# An antibody against a DUF1508 domain, mutation by mutation

The surface this antibody covers has two neighbouring parts: a strand and turn near the target's N-terminus, and one face of a helix further along the chain. The target is a DUF1508 domain-containing protein from Nitrospirota, and the sequence shown may be just one domain of it. Every structure and every statement about binding here comes from computational prediction rather than measurement.

Target sequence: MTQSVTYKGYTIQPAPRHLVDTGQWELNVFISWITEDGEDSRHFVKTGRYATEEEATAQCIVYGRQIVDGQVPGSSVG

Starting antibody variable domains: VH: EVQLVESGGGLIQPGGSLRLSCVVSGFTRKGYDMSWIRQAPGKGLEWVSVISSRDIKEYADSVKGRFTISRDSSQNTLYLQMNSLRAEDTAVYYCARDEKDYDAWGQGTLVTVSS VL: DIQMTQSPSPLSASVGDRVTITCQASQDIFIFVNWYQQKPGKAPKLLIHDANKLQAGVPSRFSGSGSGTDFTFTISSLQPEDIATYYCQQDLNDIVTFGGGTKVEIK

Heavy- and light-chain residues carry the prefixes H: and L:, and target residues have none. Numbering is sequential along each chain, not by an antibody convention. Each variant is compared with the parent sequence, the best design up to that point, and mutations are kept only where stated.

## 1. What does H:R54K do in CDR-H2?

H:R54K is predicted to be neutral. Like arginine, lysine lies against Y10 and hydrogen-bonds to the backbone of G78. Both are long and positively charged, which probably lets them do the same job here.

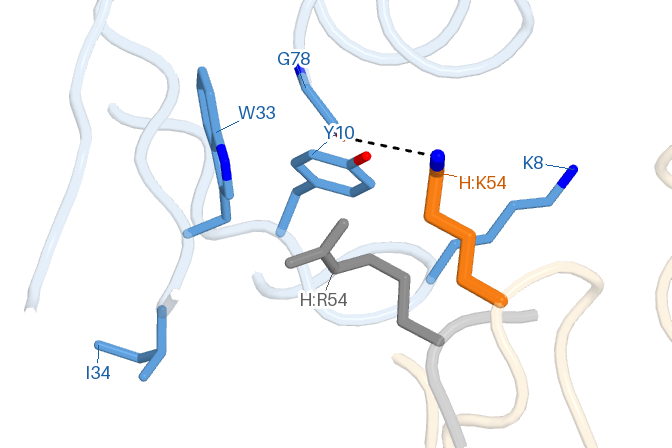
H:R54K near target K8, Y10, W33, I34 and G78, with the old side chain gray, the new one orange and the target's residues blue. Only one of the repeated predictions is pictured each time, with dashes for its possible hydrogen bonds; a bond that most other predictions lack is treated as absent in the text.

## 2. How does H:K30R fare in CDR-H1?

With H:K30R, predicted affinity is essentially unchanged. The lysine has no lasting contact with the target, and the arginine only grazes G70, apparently too lightly to matter.

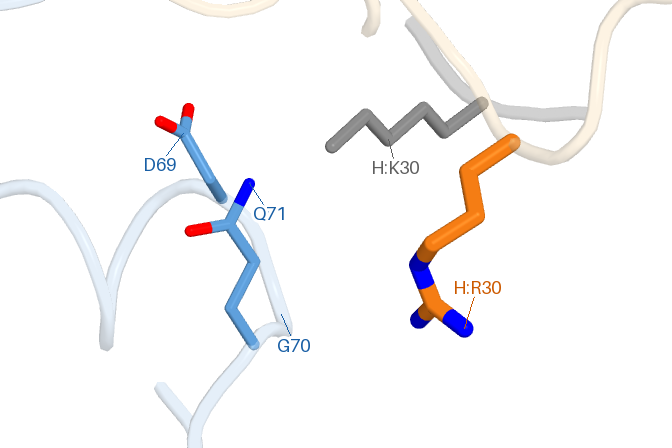
H:K30R with target D69, G70 and Q71.

## 3. What happens with H:D33H?

H:D33H is predicted to strengthen binding and joins the parent sequence. This CDR-H1 position rests against K8 before and after, while H:R54 gains contact with W33. The histidine ring may offer a broader surface for the lysine's hydrocarbon stem, or the benefit may come indirectly through H:R54.

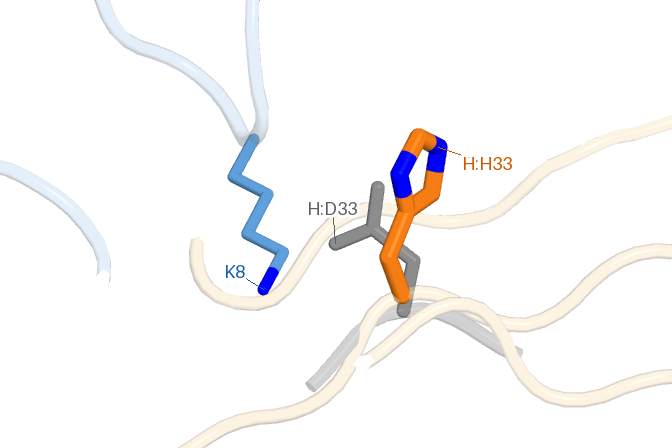
H:D33H beside target K8.

## 4. What do H:K30P and L:D50I do together?

The variant is predicted to bind better, and both mutations are carried forward. Neither position, in CDR-H1 and CDR-L2 respectively, touches the target steadily before or after. Elsewhere, L:I31 now meets A58 on the helix. An indirect adjustment of the loops is plausible, but neither mutation can be credited alone.

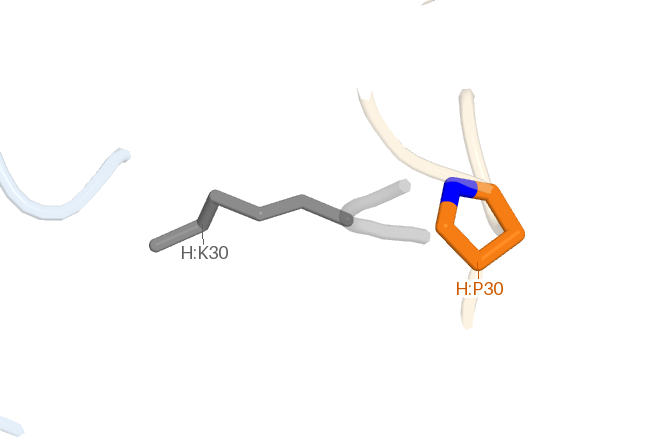
H:K30P, with the old binder laid onto the new pose and no target residue close enough to draw.

## 5. How does L:D94E play out in CDR-L3?

Predicted affinity falls sharply with L:D94E. The aspartate hydrogen-bonds to the backbone of K8 and G9, whereas glutamate bonds to that of Y7 and K8. Both lie against T6 and Y7 and keep a backbone bond to T6. The charge is the same, so the extra methylene group probably makes for a poorer fit in this turn.

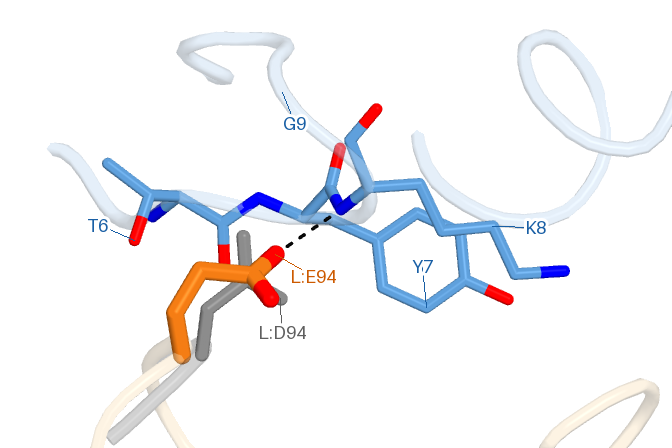
L:D94E with target T6, Y7, K8 and G9.

## 6. What follows from L:L92E?

L:L92E is predicted to be severely damaging. In the parent sequence, this CDR-L3 leucine sits against V5 while its backbone hydrogen-bonds to R65. The variant yields no reliable bound arrangement, so its contacts cannot be read. Putting a charge against a hydrophobic valine is a plausible cause.

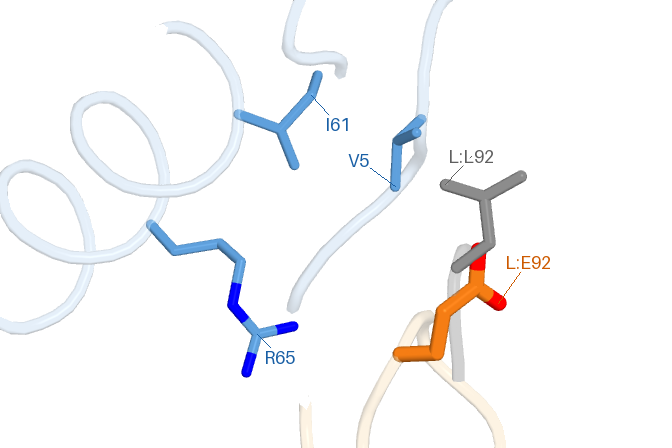
L:L92E with target V5, I61 and R65.

## 7. What does L:D28K change in CDR-L1?

L:D28K is predicted to be beneficial and is kept. The aspartate places a negative charge close to E54 on the helix, whereas lysine lies alongside E54 and forms a salt bridge with it. Turning repulsion into attraction is the likely explanation.

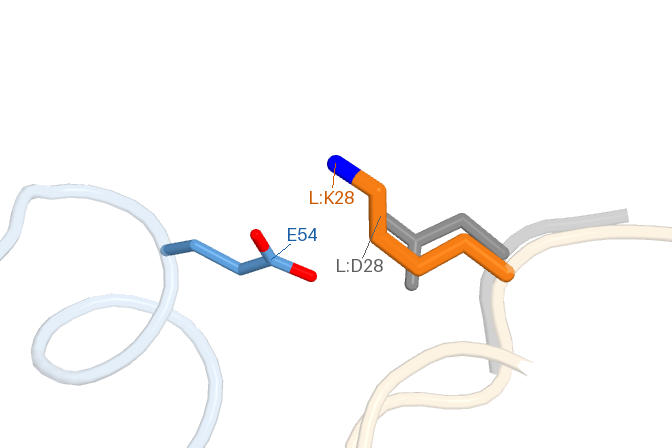
L:D28K beside target E54.

## 8. How does H:S53Y fare in CDR-H2?

H:S53Y is predicted to weaken binding. Neither serine nor tyrosine holds a contact with the target here, so the contacts leave the result unexplained.

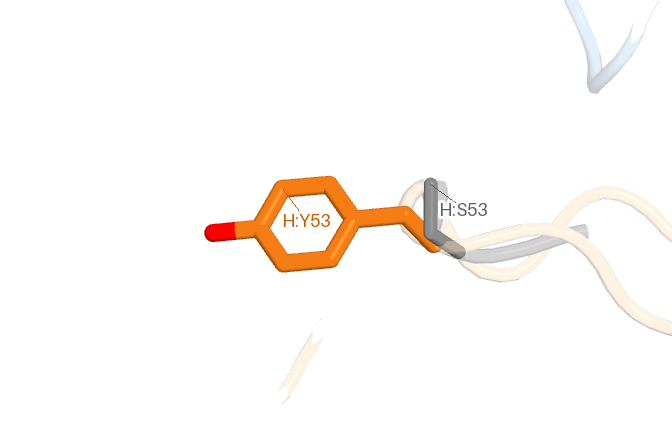
H:S53Y, with no target residue close enough to draw.

## 9. What comes of pairing H:Y32Q with H:D98K?

Predicted affinity rises, and both mutations enter the parent sequence. Position H:32, in CDR-H1, has no stable target contact in either form. In CDR-H3, H:D98 brushes K8 and its replacement brushes Y7 and K8, while H:I56 loses contact with G9. These small changes explain little, and the two mutations' contributions cannot be separated.

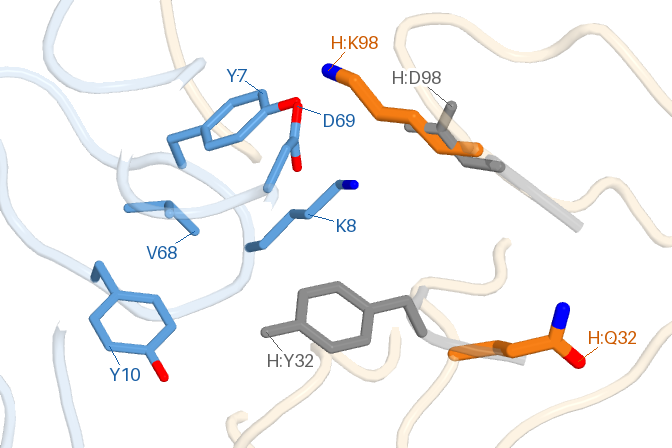
H:D98K and H:Y32Q with target Y7, K8, Y10, V68 and D69.

## 10. What is the effect of H:R54G with L:L92Y?

The pair is predicted to bind far worse. Glycine gives up the arginine's contacts with Y10 and W33 and its hydrogen bonds to the backbone of I34 and G78. The tyrosine still meets V5 but lacks the leucine's backbone bond to R65.

L:I31 and L:F32 also lose A58, and H:K98 comes near the like-charged R65. A new bond from L:D94 to the Y7 backbone evidently does not compensate. Either mutation, or both, could be responsible.

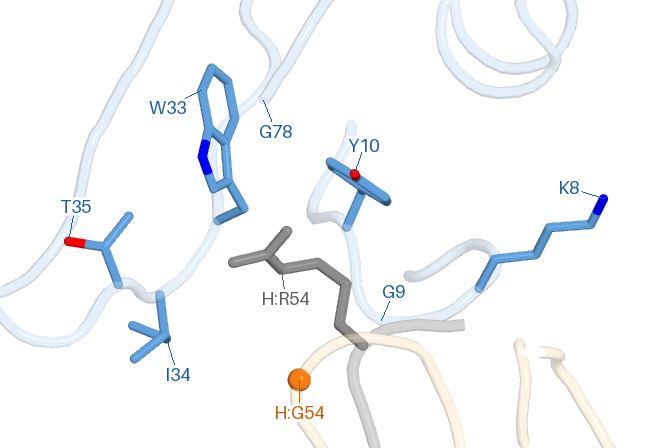
H:R54G with target K8, G9, Y10, W33, I34, T35 and G78.

## 11. What does H:K100Y do in CDR-H3?

H:K100Y is predicted to be tolerated, with no clear gain, and is not adopted. Lysine only skims Y7, D69 and Q71, while tyrosine settles against D69 and Q71 and hydrogen-bonds to Q71. Added contact need not raise predicted affinity.

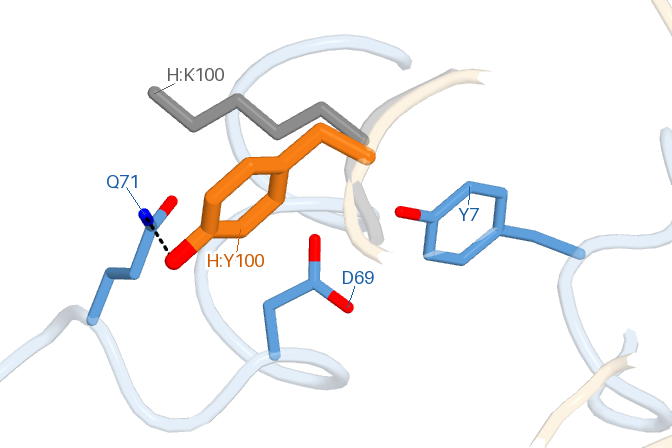
H:K100Y with target Y7, D69 and Q71.

## 12. What about H:E99R, next door?

H:E99R is predicted to be neutral, so the parent sequence stands. Both residues hydrogen-bond to K8 through their own backbone, and H:I56 regains contact with G9. A main-chain bond needs no particular side chain, which may be why reversing the charge matters so little.

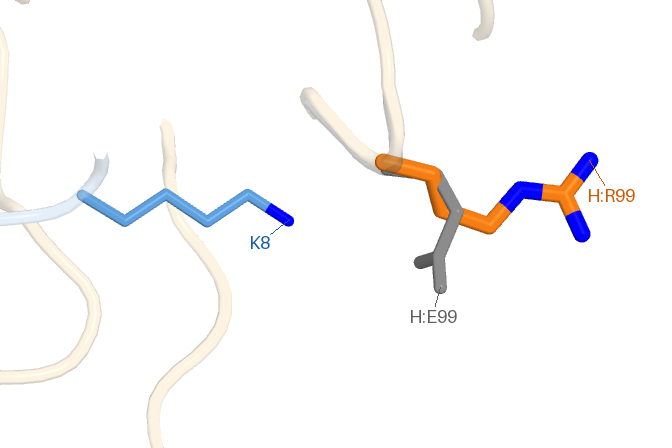
H:E99R beside target K8.

## 13. How do L:F32M and L:D94E act together?

Together they are predicted to be strongly deleterious. The CDR-L1 phenylalanine spans A58, I61, V62 and R65 on the helix, but the narrower methionine reaches only I61. The glutamate bonds to the backbone of Y7, K8 and G9, yet the main-chain pairing of L:94 with T6 is lost.

H:S53 gains a bond to the K8 backbone, and H:R54 meets G9. Since L:D94E alone is predicted to be very damaging in variant 5, the methionine's share is uncertain.

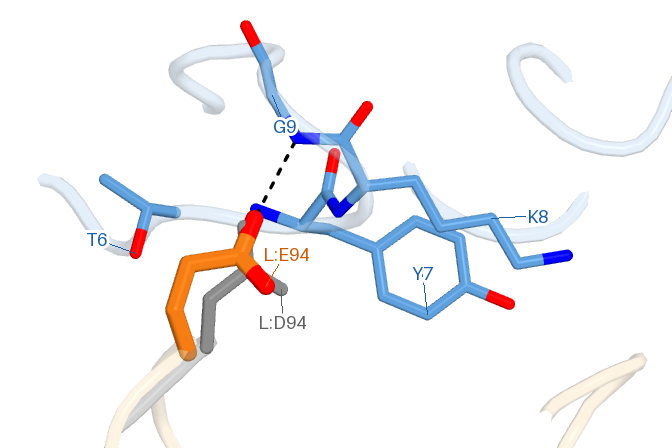
L:D94E with target T6, Y7, K8 and G9.

## 14. What results from H:S53Y plus L:K28D?

Predicted affinity falls steeply. The serine only grazes K8, whereas tyrosine presses against K8 and Y10, the antibody shifts, and H:R54 loses its Y10 contact and its bond to I34. The aspartate again puts like charge beside E54. Both changes go in directions that variants 7 and 8 disfavor, so both probably contribute.

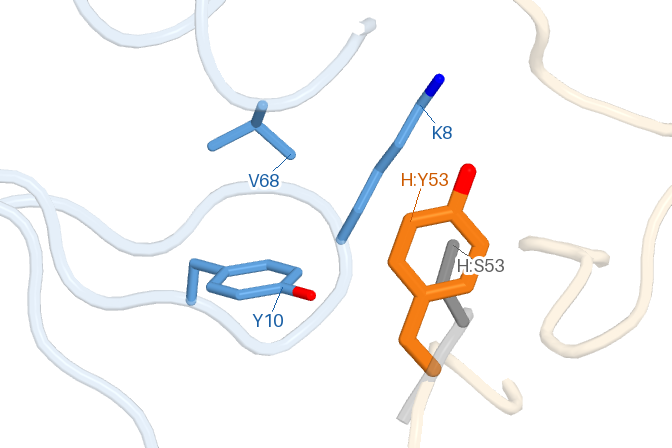
H:S53Y with target K8, Y10 and V68.

## 15. What do L:I31P and L:F32Y do to CDR-L1?

This pair is predicted to weaken binding greatly. Proline loses the isoleucine's contact with A58. Tyrosine keeps I61 and R65 and hydrogen-bonds to the V62 backbone, but no longer nestles against A58 and V62. Nearby, L:K28 loses E54, and L:F30 loses E54 and T57.

In the heavy chain, H:S53 and H:I56 gain contacts with the turn, while H:K98 nears the like-charged R65. The loosened hold on the helix probably dominates, though either mutation could cause it.

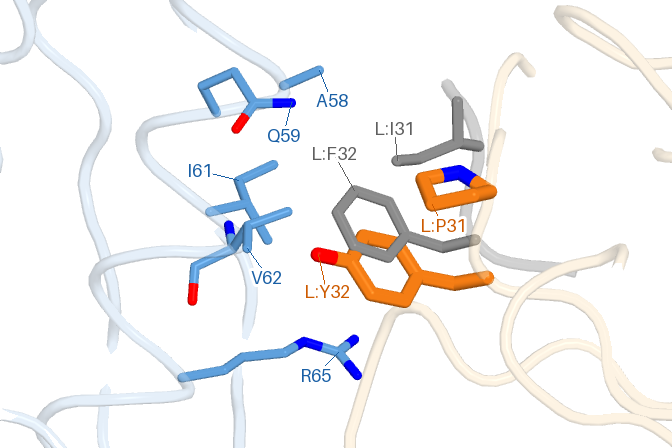
L:F32Y and L:I31P with target A58, Q59, I61, V62 and R65.

## 16. What happens when L:F32Y is combined with L:D94Q?

The variant is predicted to bind much worse. The antibody adopts a different pose: L:32 leaves the helix for R42 and H43, bonding to the latter's backbone, and L:94 leaves T6 through G9 for V72 and P73. Changing both positions may remove the anchors for the original pose.

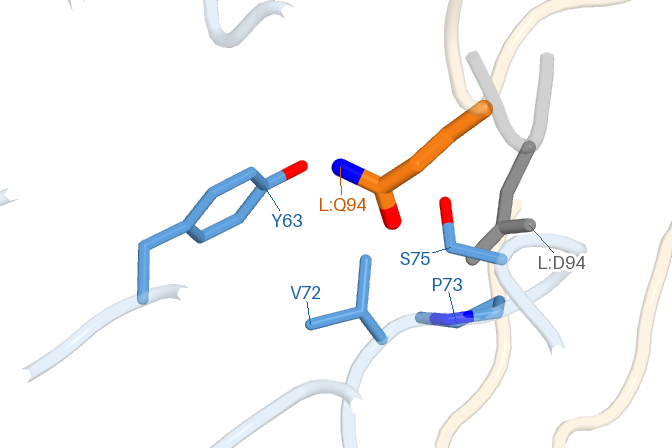
L:D94Q, with the old binder laid onto the new pose, near target Y63, V72, P73 and S75.

## 17. How do H:S52F and H:E99N fare?

The combination is predicted to be deleterious. Phenylalanine touches K8 as the CDR-H2 serine does, and asparagine preserves the backbone bond to K8. H:R54 loses W33 but gains a hydrogen bond to Y10, and H:I56 meets G9. The bulky ring may crowd its loop, although neither mutation is tested alone.

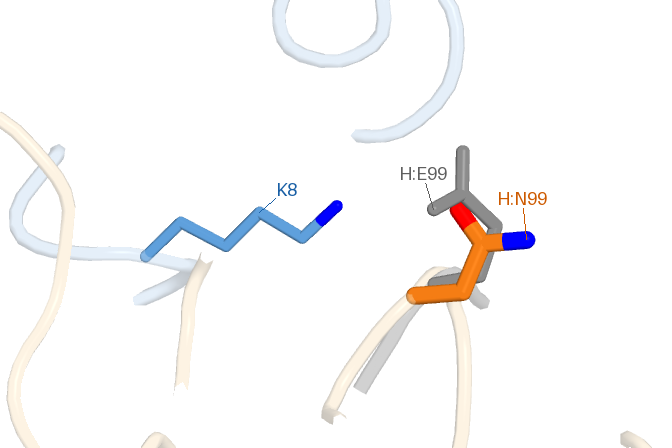
H:E99N beside target K8.

## 18. What is the effect of L:F30S with L:L92M?

Predicted affinity falls a long way. The CDR-L1 phenylalanine covers E54, T57, A58 and I61, while serine scarcely reaches A58. Methionine retains the leucine's V5 contact and backbone bond to R65. The pose shifts, separating L:K28 from E54, L:F32 from A58 and L:N93 from V5. Losing the ring seems the likelier cause, but the methionine cannot be ruled out.

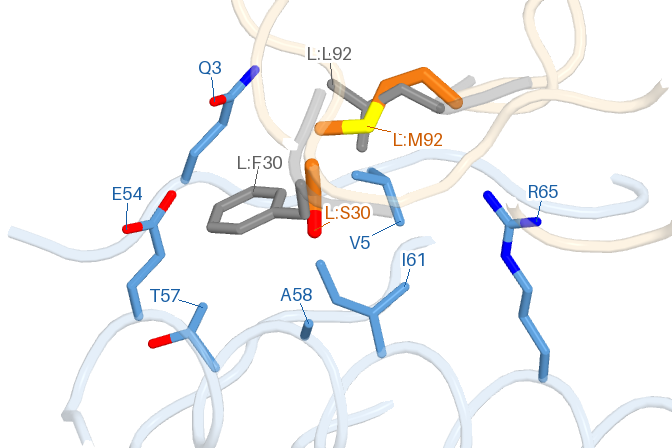
L:L92M and L:F30S with target Q3, V5, E54, T57, A58, I61 and R65.

## Which design comes out best?

Variant 9 is the best overall and is predicted to bind far better than the starting antibody, with a confidently modelled interface. It carries H:K30P, H:Y32Q, H:D33H, H:D98K, L:D28K and L:D50I.

Final sequence: VH: EVQLVESGGGLIQPGGSLRLSCVVSGFTRPGQHMSWIRQAPGKGLEWVSVISSRDIKEYADSVKGRFTISRDSSQNTLYLQMNSLRAEDTAVYYCARKEKDYDAWGQGTLVTVSS VL: DIQMTQSPSPLSASVGDRVTITCQASQKIFIFVNWYQQKPGKAPKLLIHIANKLQAGVPSRFSGSGSGTDFTFTISSLQPEDIATYYCQQDLNDIVTFGGGTKVEIK

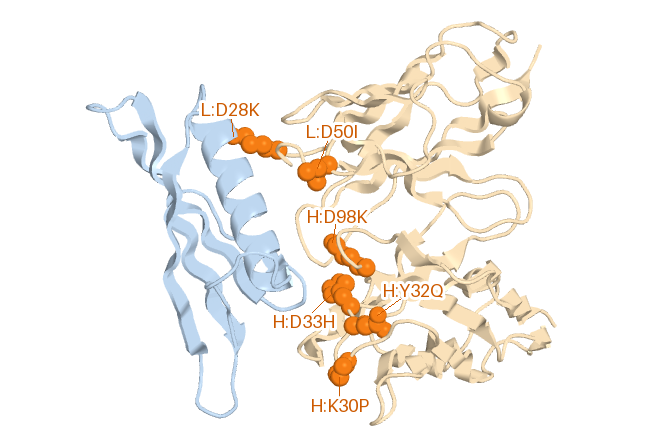
The whole final complex, with the target pale blue, the binder pale orange and side chains that differ from the start as orange spheres.

## What does this target want from a binder?

On the helix, the predictions favor a hydrophobic CDR-L1, with phenylalanines at L:30 and L:32 and isoleucine at L:31 covering T57, A58, I61 and V62. The evidence for these comes from paired mutations. Beside E54, a single mutation supports a positive charge at L:28.

Along the strand and turn, they favor a short aspartate at L:94 to bond with the target backbone, and leucine at L:92 against V5. The backbones of L:D91 and L:L92 hold R65, which also forms a salt bridge with L:D91.

In the heavy chain, the predictions prefer histidine to aspartate at H:33 against K8, and retain a long, positive side chain at H:54 against Y10. Small serines at H:52 and H:53 appear suitable, while H:99 and H:100 accept some change.

They disfavor negative charge at L:28 or L:92, a longer side chain at L:94, tyrosine at H:53, and combinations that strip away the phenylalanines' contact with the helix.